Variants of a minibinder against a TRAM domain-containing protein

Our target is a TRAM domain-containing protein from Actinomycetota, with this sequence: MGSAYRVVVRRRGKTEKTRHDTLEGALDALQARLQELANRQRPHVERAFLREVEPGDQVAVRGELRGPRGLNAGIDVRGDGSAEAFTGRLSRQVVPREAGEDVYAALRRVAAPDGR

We start from this 74-residue minibinder: DIEEFLDKYGFDETTVLRILLEKGTEEDKKLAEEWLKFEEEADDDPEGIKELEKLLEKVFRTFLDNYFIEIINQ

Here is the predicted structure of the unmutated complex.
């Protein structure tokens, strides 16, 4: 397959898919798109109510990376602007950030062929 | 919008698919499997994306109609 990696970005029933030849190209594209969308998704500071699920519990944008040998990883950006990296497609595991590491660095670390 | 409503209760696509696969009827499990296969195989052209989004809407509607109330009451 000439395009070994796929990036899928979802927000509110809208899906974007792109194909990439390299892991780094896919990661760069995913990061750029999520950062762009997260800037548009940042809520105003006003909090007028409490409900069943707070904005911090809602995934506003999800970016996923698919690759060879079962690579499935991604980042959820939540309604309050917080983000978490994960691995897996259905049984997702949160990727803990290491000291000084942002969520995108954590994703790159676990997406590498050896999980470095 | 059903997707937006369910998302406010913490039921994103991954959670809904997992519930259908683990606890759904045979028909609903097959629906979830169909989504997963189609999403992996679908082309990135506009028509493929539209079909993918329609299938996801069916997944969410099935979940809302048949599973949501029971789960939220637990």
């Amino acid at each position: 397959m000439g395009s070994a990696y796929r990036v899928v970005v979802r927000r509110r029933g809208k899906t974007e898919k792109t194909r990439h030849d390299t892991l780094e190209g896919a990661l760069d594209a995913l990061q750029a798109r999520l950062q762009e969308l997260a800037n548009r998704q940042r809520p105003h500071v006003e909090r007028a109510f409490l409900r069943e699920v707070e904005p911090g519990d809602q995934v506003a944008v999800r970016g996923e990376l698919r690759g060879p040998r079962g690579l499935n990883a991604g980042i959820d950006v939540r309604g309050d602007g917080s983000a978490e990296a994960f691995t897996g497609r259905l049984s997702r595991q949160v990727v803990p950030r290491e000291a000084g590491e942002d969520v995108y660095a954590a994703l790159r670390r676990v997406a590498a062929p050896d999980g470095r | 919008d059903i997707e937006e409503f369910l998302d406010k209760y913490g039921f994103d696509e991954t959670t809904v698919l997992r519930i259908l696969l683990e606890k759904g009827t045979e028909e609903d499990k097959k629906l979830a499997e169909e989504w997963l296969k189609f999403e992996e195989e679908a082309d990135d052209d506009p028509e493929g994306i539209k079909e993918l989004e329609k299938l996801l809407e069916k997944v969410f509607r099935t979940f809302l109609d048949n599973y949501f109330i029971e789960i939220i009451n637990q």

Nothing here is measured; every structure and every effect on binding is a computational prediction.

We begin with E13W, in the binder's second helix. Modeling suggests that the binder retains about the same affinity. The starting design has no reliable placement on the target, so we have no old contacts to compare. The new tryptophan lies against the target's Arg10 and Arg62, as aromatic rings often do with arginine, but brings no clear advantage. The start remains the parent, the design we mutate and compare against.

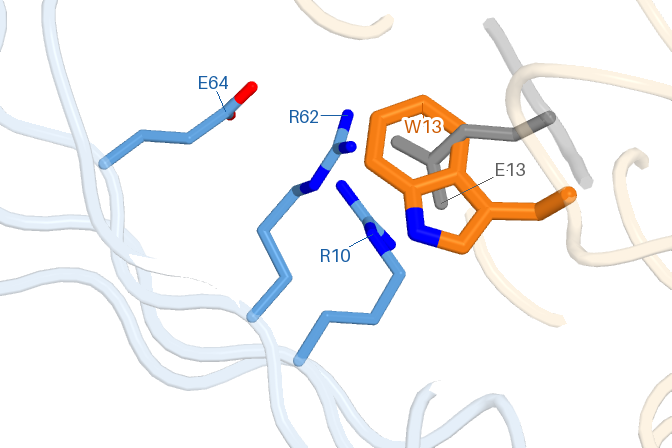
E13W with target Arg10, Arg62 and Glu64; in close-ups, the old side chain is gray, the new one orange and the target's residues blue. In every panel, a dashed line is a polar contact in that particular model; only those that persist from model to model count as bonds in the text.

Round two tries E13R at the same position. In silico, this should lower affinity, so the parent stays. Neither design settles into a trustworthy pose. The mutation reverses a charge, and repulsion from the target's arginines is plausible, but we have no contacts to confirm it.

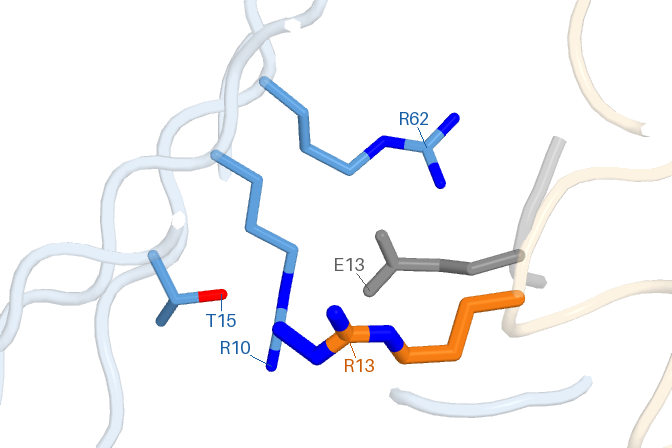
E13R with target Arg10, Thr15 and Arg62.

Next come L36A and E40N, both in the third helix. For binding, the pair is predicted to be harmful, and we drop it. One mutation trims a hydrophobic side chain and the other removes a negative charge. With no dependable pose before or after, we cannot say which matters.

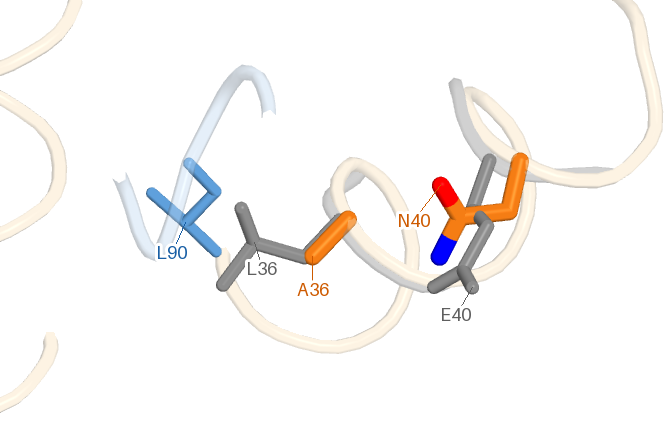
L36A and E40N with target Leu90, the old binder superimposed on the new pose.

Now we move to the first helix with E3F. Modeling suggests that the binder gains affinity. It also takes up a definite position, with its Phe3 resting on the target's Arg12 and Gly13. Glycine leaves the backbone of this loop exposed, and arginine has a long hydrocarbon stem, so together they probably offer a good seat for a flat ring. This design becomes the parent.

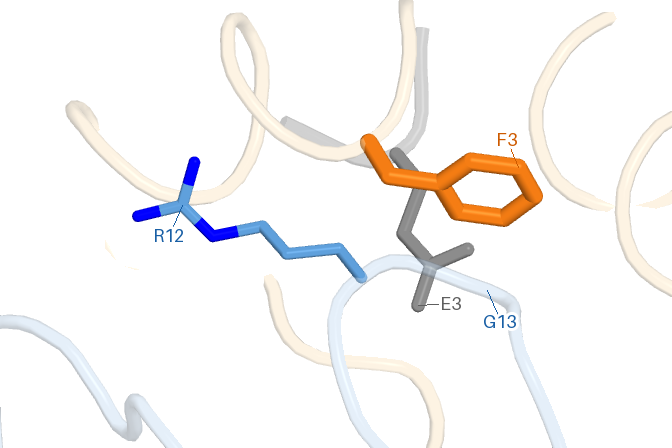
E3F with target Arg12 and Gly13.

Round five combines D1N and D7R, which in silico should not appreciably alter affinity. The binder's terminal Asp1 has no steady partner, and Asn1 only brushes target Arg12. In the first helix, Asp7 grazes the target, whereas Arg7 hydrogen-bonds to target Gln58 and lies against Val59 and Ala60. Meanwhile, binder Glu13 loses its salt bridges to target Arg10 and Arg62. The gains and losses may cancel, and we keep the parent.

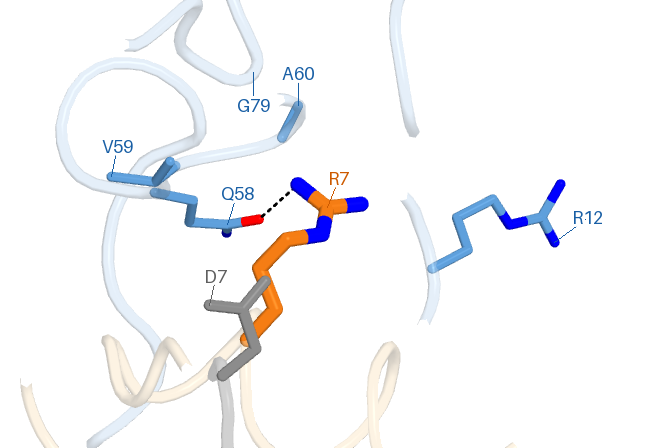
D7R with target Arg12, Gln58, Val59, Ala60 and Gly79.

What about D43Y with E53S? The predicted effect on binding is very harmful. In the parent, Asp43, in the loop after the third helix, forms a salt bridge with target Arg19. Binder Glu53, in the fourth helix, lies along target Lys14 and hydrogen-bonds to the backbone of Thr15. With both acids replaced, the binder has no reliable pose. They may hold it against this strand, though we cannot separate their roles. The parent stays.

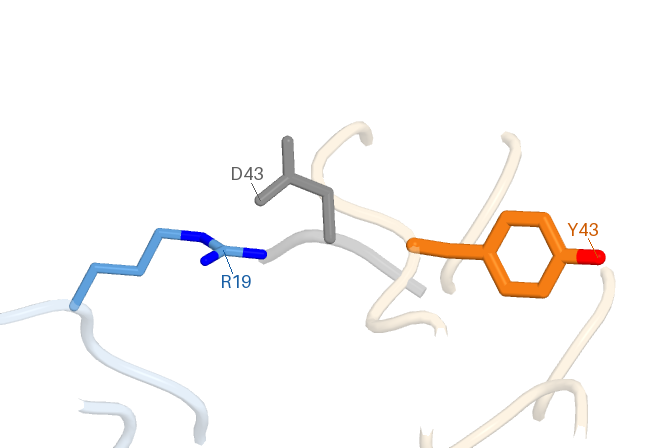
D43Y with target Arg19.

Round seven is L17Y, in the second helix. Modeling suggests a large loss of affinity, so we keep the leucine. Binder Leu17 has no steady target contact in this parent, yet the tyrosine variant cannot be placed with confidence. Direct contacts do not explain that. Perhaps the larger, more polar ring disturbs the packing of the binder's own helices.

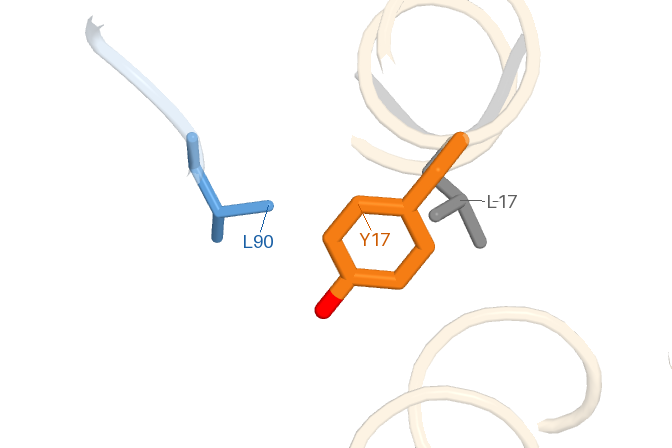
L17Y with target Leu90.

Then we try D7E with E13Y, which in silico should lower affinity. Binder position 7 only skims the target with either acid. Binder Tyr13 lies against target Arg10 and Arg62 and hydrogen-bonds to Arg10 and Glu64, but Glu13's salt bridges to those arginines are gone. So is the bridge from binder Asp12 to target Arg62, although binder Thr14 now touches that arginine. The new contacts may not repay the lost charge pairing, and neither mutation is kept.

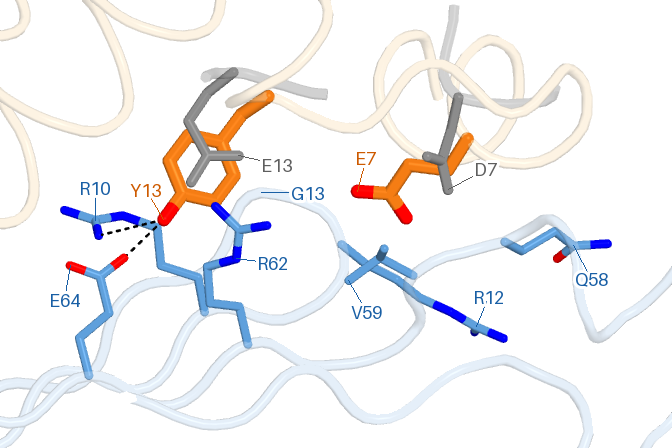
E13Y and D7E with target Arg10, Arg12, Gly13, Gln58, Val59, Arg62 and Glu64.

Round nine makes the single mutation E40Q, and for binding it is predicted to be harmful. Glutamine has nearly glutamate's shape without its charge, so the salt bridge to target Arg89 becomes a hydrogen bond. Binder Glu39 also loses its bridge to target Lys17, and binder Thr14 leaves target Leu90. A new bridge from binder Asp44 to target Arg19 apparently fails to compensate. Charge seems to matter at position 40, and the parent stands.

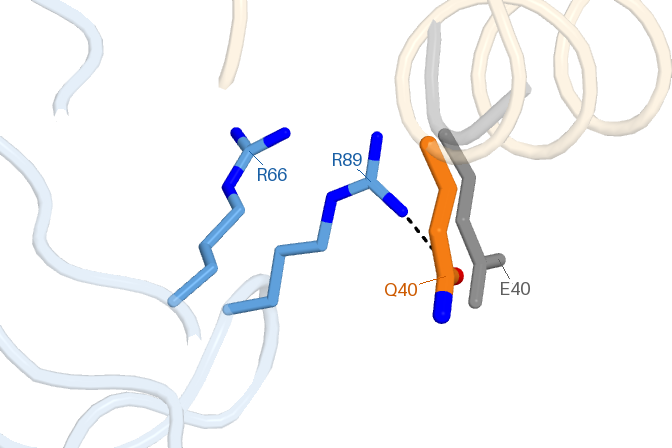
E40Q with target Arg66 and Arg89.

Now take R18A with E53P. Modeling suggests that the binder loses a great deal of affinity. Both original side chains hydrogen-bond to the target's backbone, Arg18 at Leu90 and Glu53 at Thr15, and the variant has no convincing pose. Neither new side chain can make such a bond, and proline may also distort the fourth helix. Either mutation could be responsible, and we discard both.

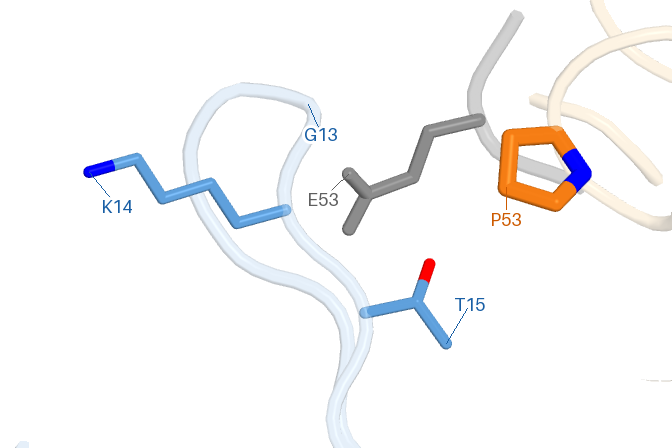
E53P with target Gly13, Lys14 and Thr15.

Round eleven is E4D, in the first helix. In silico, it should leave affinity about where it is. Binder Glu4 both lies against target Arg12 and forms a salt bridge with it. The shorter aspartate gives up the packing but keeps the bridge, which suggests that the acid's exact reach matters little here. We stay with the parent.

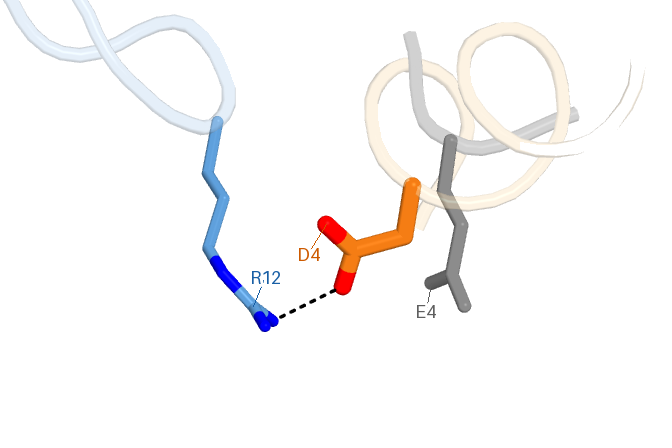
E4D with target Arg12.

Next we pair E4M with E39D. For binding, this is predicted to be highly beneficial. Binder Met4 rests on target Arg12 without the former salt bridge. In the third helix, Asp39 no longer packs against target Arg10, but keeps Glu39's bridges to target Arg10, Lys17, Arg66 and Arg89, and its backbone hydrogen bond to Lys17 is joined by one to Arg66.

Elsewhere, binder Lys8 and Tyr9 now meet target Glu52, and Lys8 makes a backbone-to-backbone hydrogen bond with target Val53. A shorter acid in that positive cluster may let the whole binder sit more snugly, but the mutations arrive together, so neither gets sole credit. Both go into the new parent.

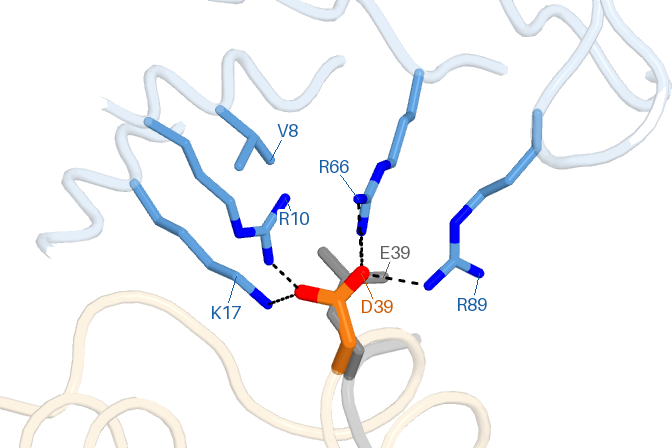
E39D with target Val8, Arg10, Lys17, Arg66 and Arg89.

Round thirteen brings F3Y and L36K. Modeling suggests that affinity falls sharply. Binder Tyr3 still sits on target Arg12 and Gly13, and binder Lys36, like the leucine, touches target Leu90. But both spots become more polar, and a charge beside Leu90 may be costly. Despite some new contacts, including a salt bridge from binder Asp1 to target Arg12, the backbone bond to target Val53 goes, as does packing by binder Tyr9 and Asp12. We keep the parent.

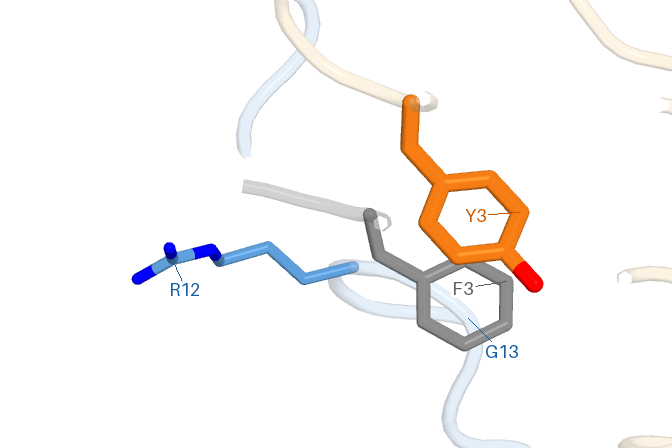
F3Y with target Arg12 and Gly13.

We turn to L17E with D43F, which in silico should lower affinity greatly. In this parent, Leu17 packs against target Leu90, which the glutamate hardly reaches. Binder Phe43 gives up aspartate's salt bridge to target Arg19 and only grazes Lys17. The first helix also loses contacts along target Arg51 to Val53. Each mutation looks mismatched, with a charge facing a hydrophobic partner and a neutral ring replacing half an ion pair. Neither goes forward.

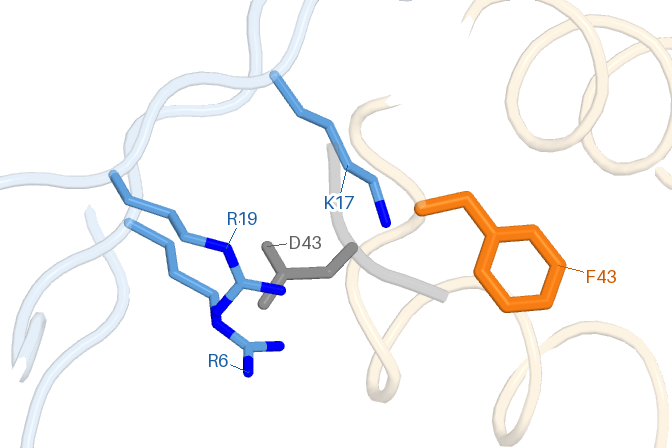
D43F with target Arg6, Lys17 and Arg19.

Round fifteen is D7A, and for binding it is predicted to be inconsequential. Aspartate and alanine alike make only glancing contact with target Val53, Gln58 and Val59, so this side chain probably contributes little. Binder Asp12 comes near the like-charged target Asp76, with no evident net cost. The parent is unchanged.

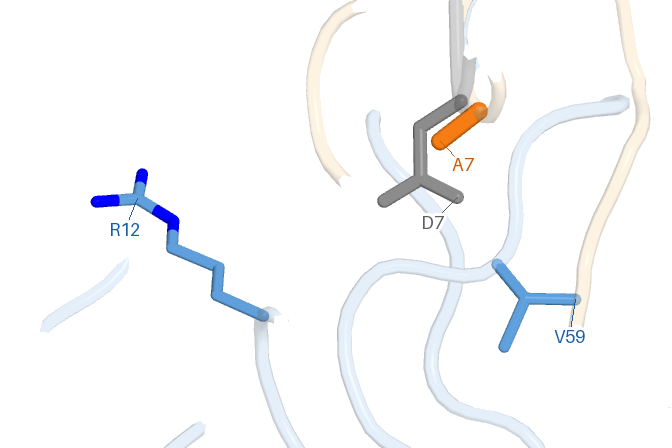
D7A with target Arg12 and Val59.

Now we combine M4E and E13Y. Modeling suggests that the binder loses affinity. Binder Glu4 keeps methionine's contact with target Arg12 but sits near the negative Glu46. Binder Tyr13 again packs against target Arg10 and Arg62 and hydrogen-bonds to Arg10 and Glu64. That removes a like-charge encounter with Glu64, but also the salt bridge to Arg62, and binder Ile72 loses its backbone bond to target Arg51. Tyr13 has now appeared in two poorer variants, though never alone. The parent stays.

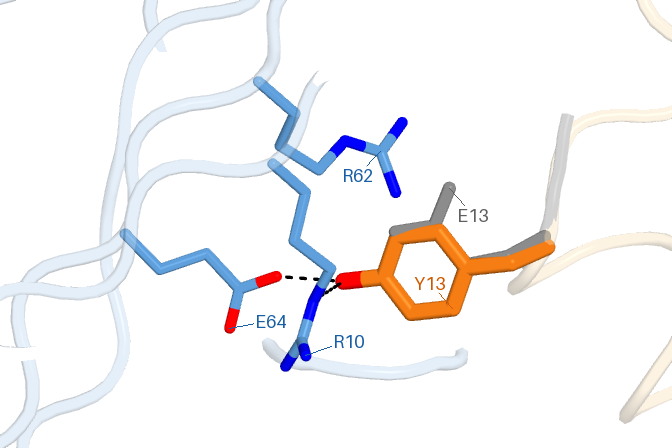
E13Y with target Arg10, Arg62 and Glu64.

Round seventeen introduces T14W and D44Y, which in silico should reduce affinity. Binder Trp14 trades threonine's hydrogen bond to target Arg62 for one to Glu64, and spreads over Arg62, Arg89 and Leu90. Binder Tyr44 reaches beyond aspartate's partner, target Lys17, to Arg6 and Arg19. However, binder Ala42 loses its backbone bond to Lys17, and binder Tyr9 and Asp12 lose packing contacts. The bulky rings may nudge the rest of the interface out of place, and we leave them behind.

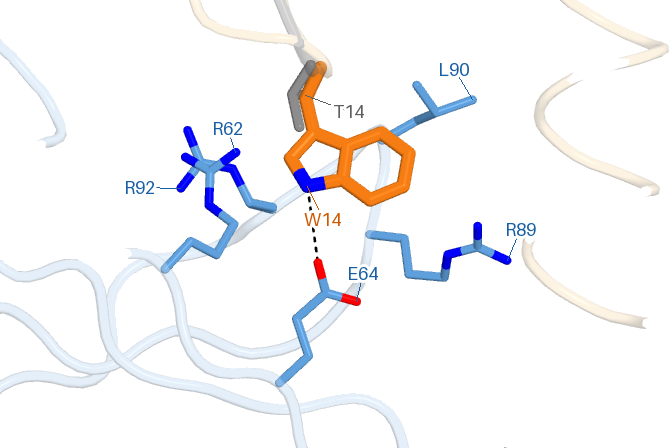
T14W with target Arg62, Glu64, Arg89, Leu90 and Arg92.

Next, M4E comes with K8R. For binding, the pair is predicted to be beneficial. Binder Glu4 packs against target Arg12 as methionine does, and this time adds a salt bridge. Binder Arg8 has the same contacts as lysine, lying on target Glu52 and bonding backbone to backbone with Val53. The restored bridge may help, or arginine's broader charged group may suit Glu52; we cannot tell which. This becomes the parent.

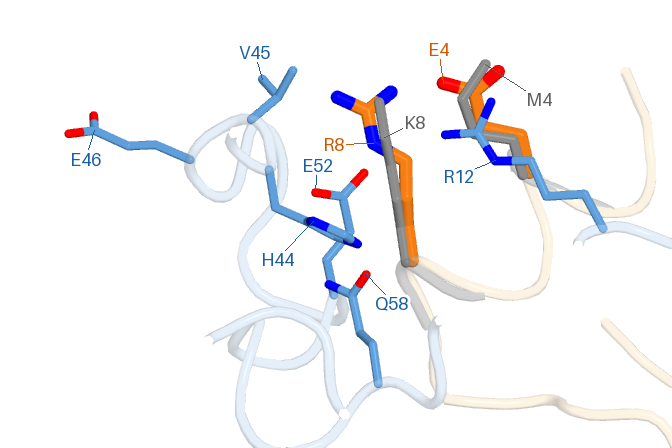
K8R and M4E with target Arg12, His44, Val45, Glu46, Glu52 and Gln58.

Round nineteen tries R8G with E40D. Modeling suggests a loss of affinity, so the parent stays. Binder Gly8 only brushes target Val53 and Gln58, without arginine's packing or backbone bond, perhaps because glycine loosens the helix. Binder Asp40 keeps the salt bridge to target Arg89. Target Arg12 switches its bridge from binder Glu4 to Asp7, and binder Ile72 lets go of target Arg51. The contacts point toward glycine as the cause, without isolating it.

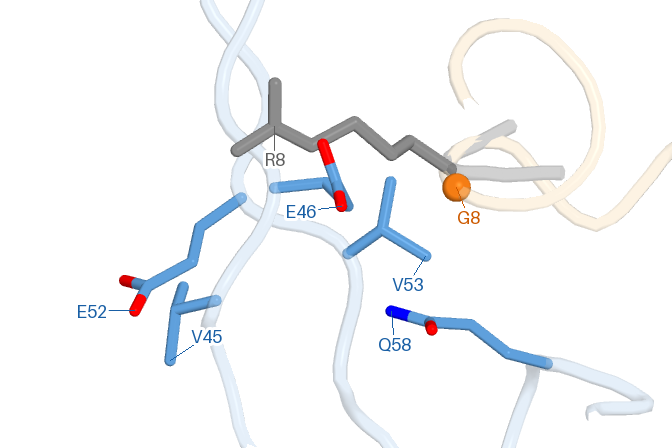
R8G with target Val45, Glu46, Glu52, Val53 and Gln58.

The best design overall is therefore the one from round eighteen. It differs from the start by E3F, K8R and E39D, has a confidently modeled interface, and is predicted to bind far better. Here is its sequence: DIFEFLDRYGFDETTVLRILLEKGTEEDKKLAEEWLKFDEEADDDPEGIKELEKLLEKVFRTFLDNYFIEIINQ

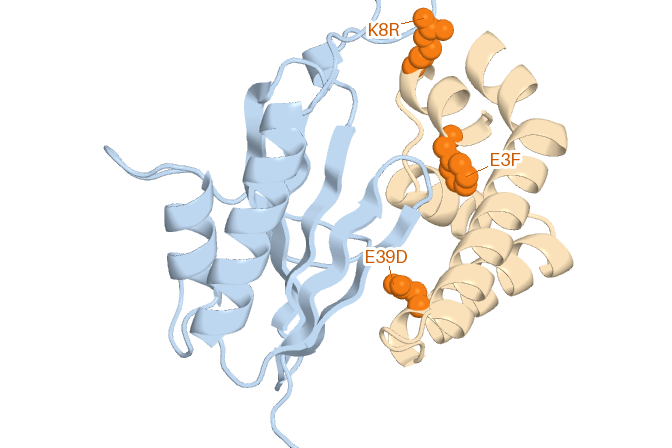
The whole final complex, with the target pale blue, the binder pale orange and the side chains that differ from the start as orange spheres.

So what does this target want? Its site is rich in arginine and lysine, and the predictions favor well-placed acids. The binder's Asp39 sits among target Arg10, Lys17, Arg66 and Arg89. Around it, binder Glu40 pairs with target Arg89, binder Asp43 with target Arg19, and binder Asp12 and Glu13 with target Arg62, while binder Glu53 holds the target's backbone at Thr15.

In the first helix, the predictions favor phenylalanine at position 3 over target Arg12 and Gly13, and the best design has glutamate at 4 and a long, positive side chain at 8 beside target Glu52. Position 7 is tolerant. Around target Leu90, they favor keeping the binder's hydrophobic Leu17 and Leu36, along with Thr14 and Arg18.

They disfavor neutralizing the paired acids or replacing those leucines with polar side chains. Judging from paired mutations, they also disfavor glycine or proline in the contacting helices, and large rings that win local contacts at the expense of salt bridges and backbone hydrogen bonds.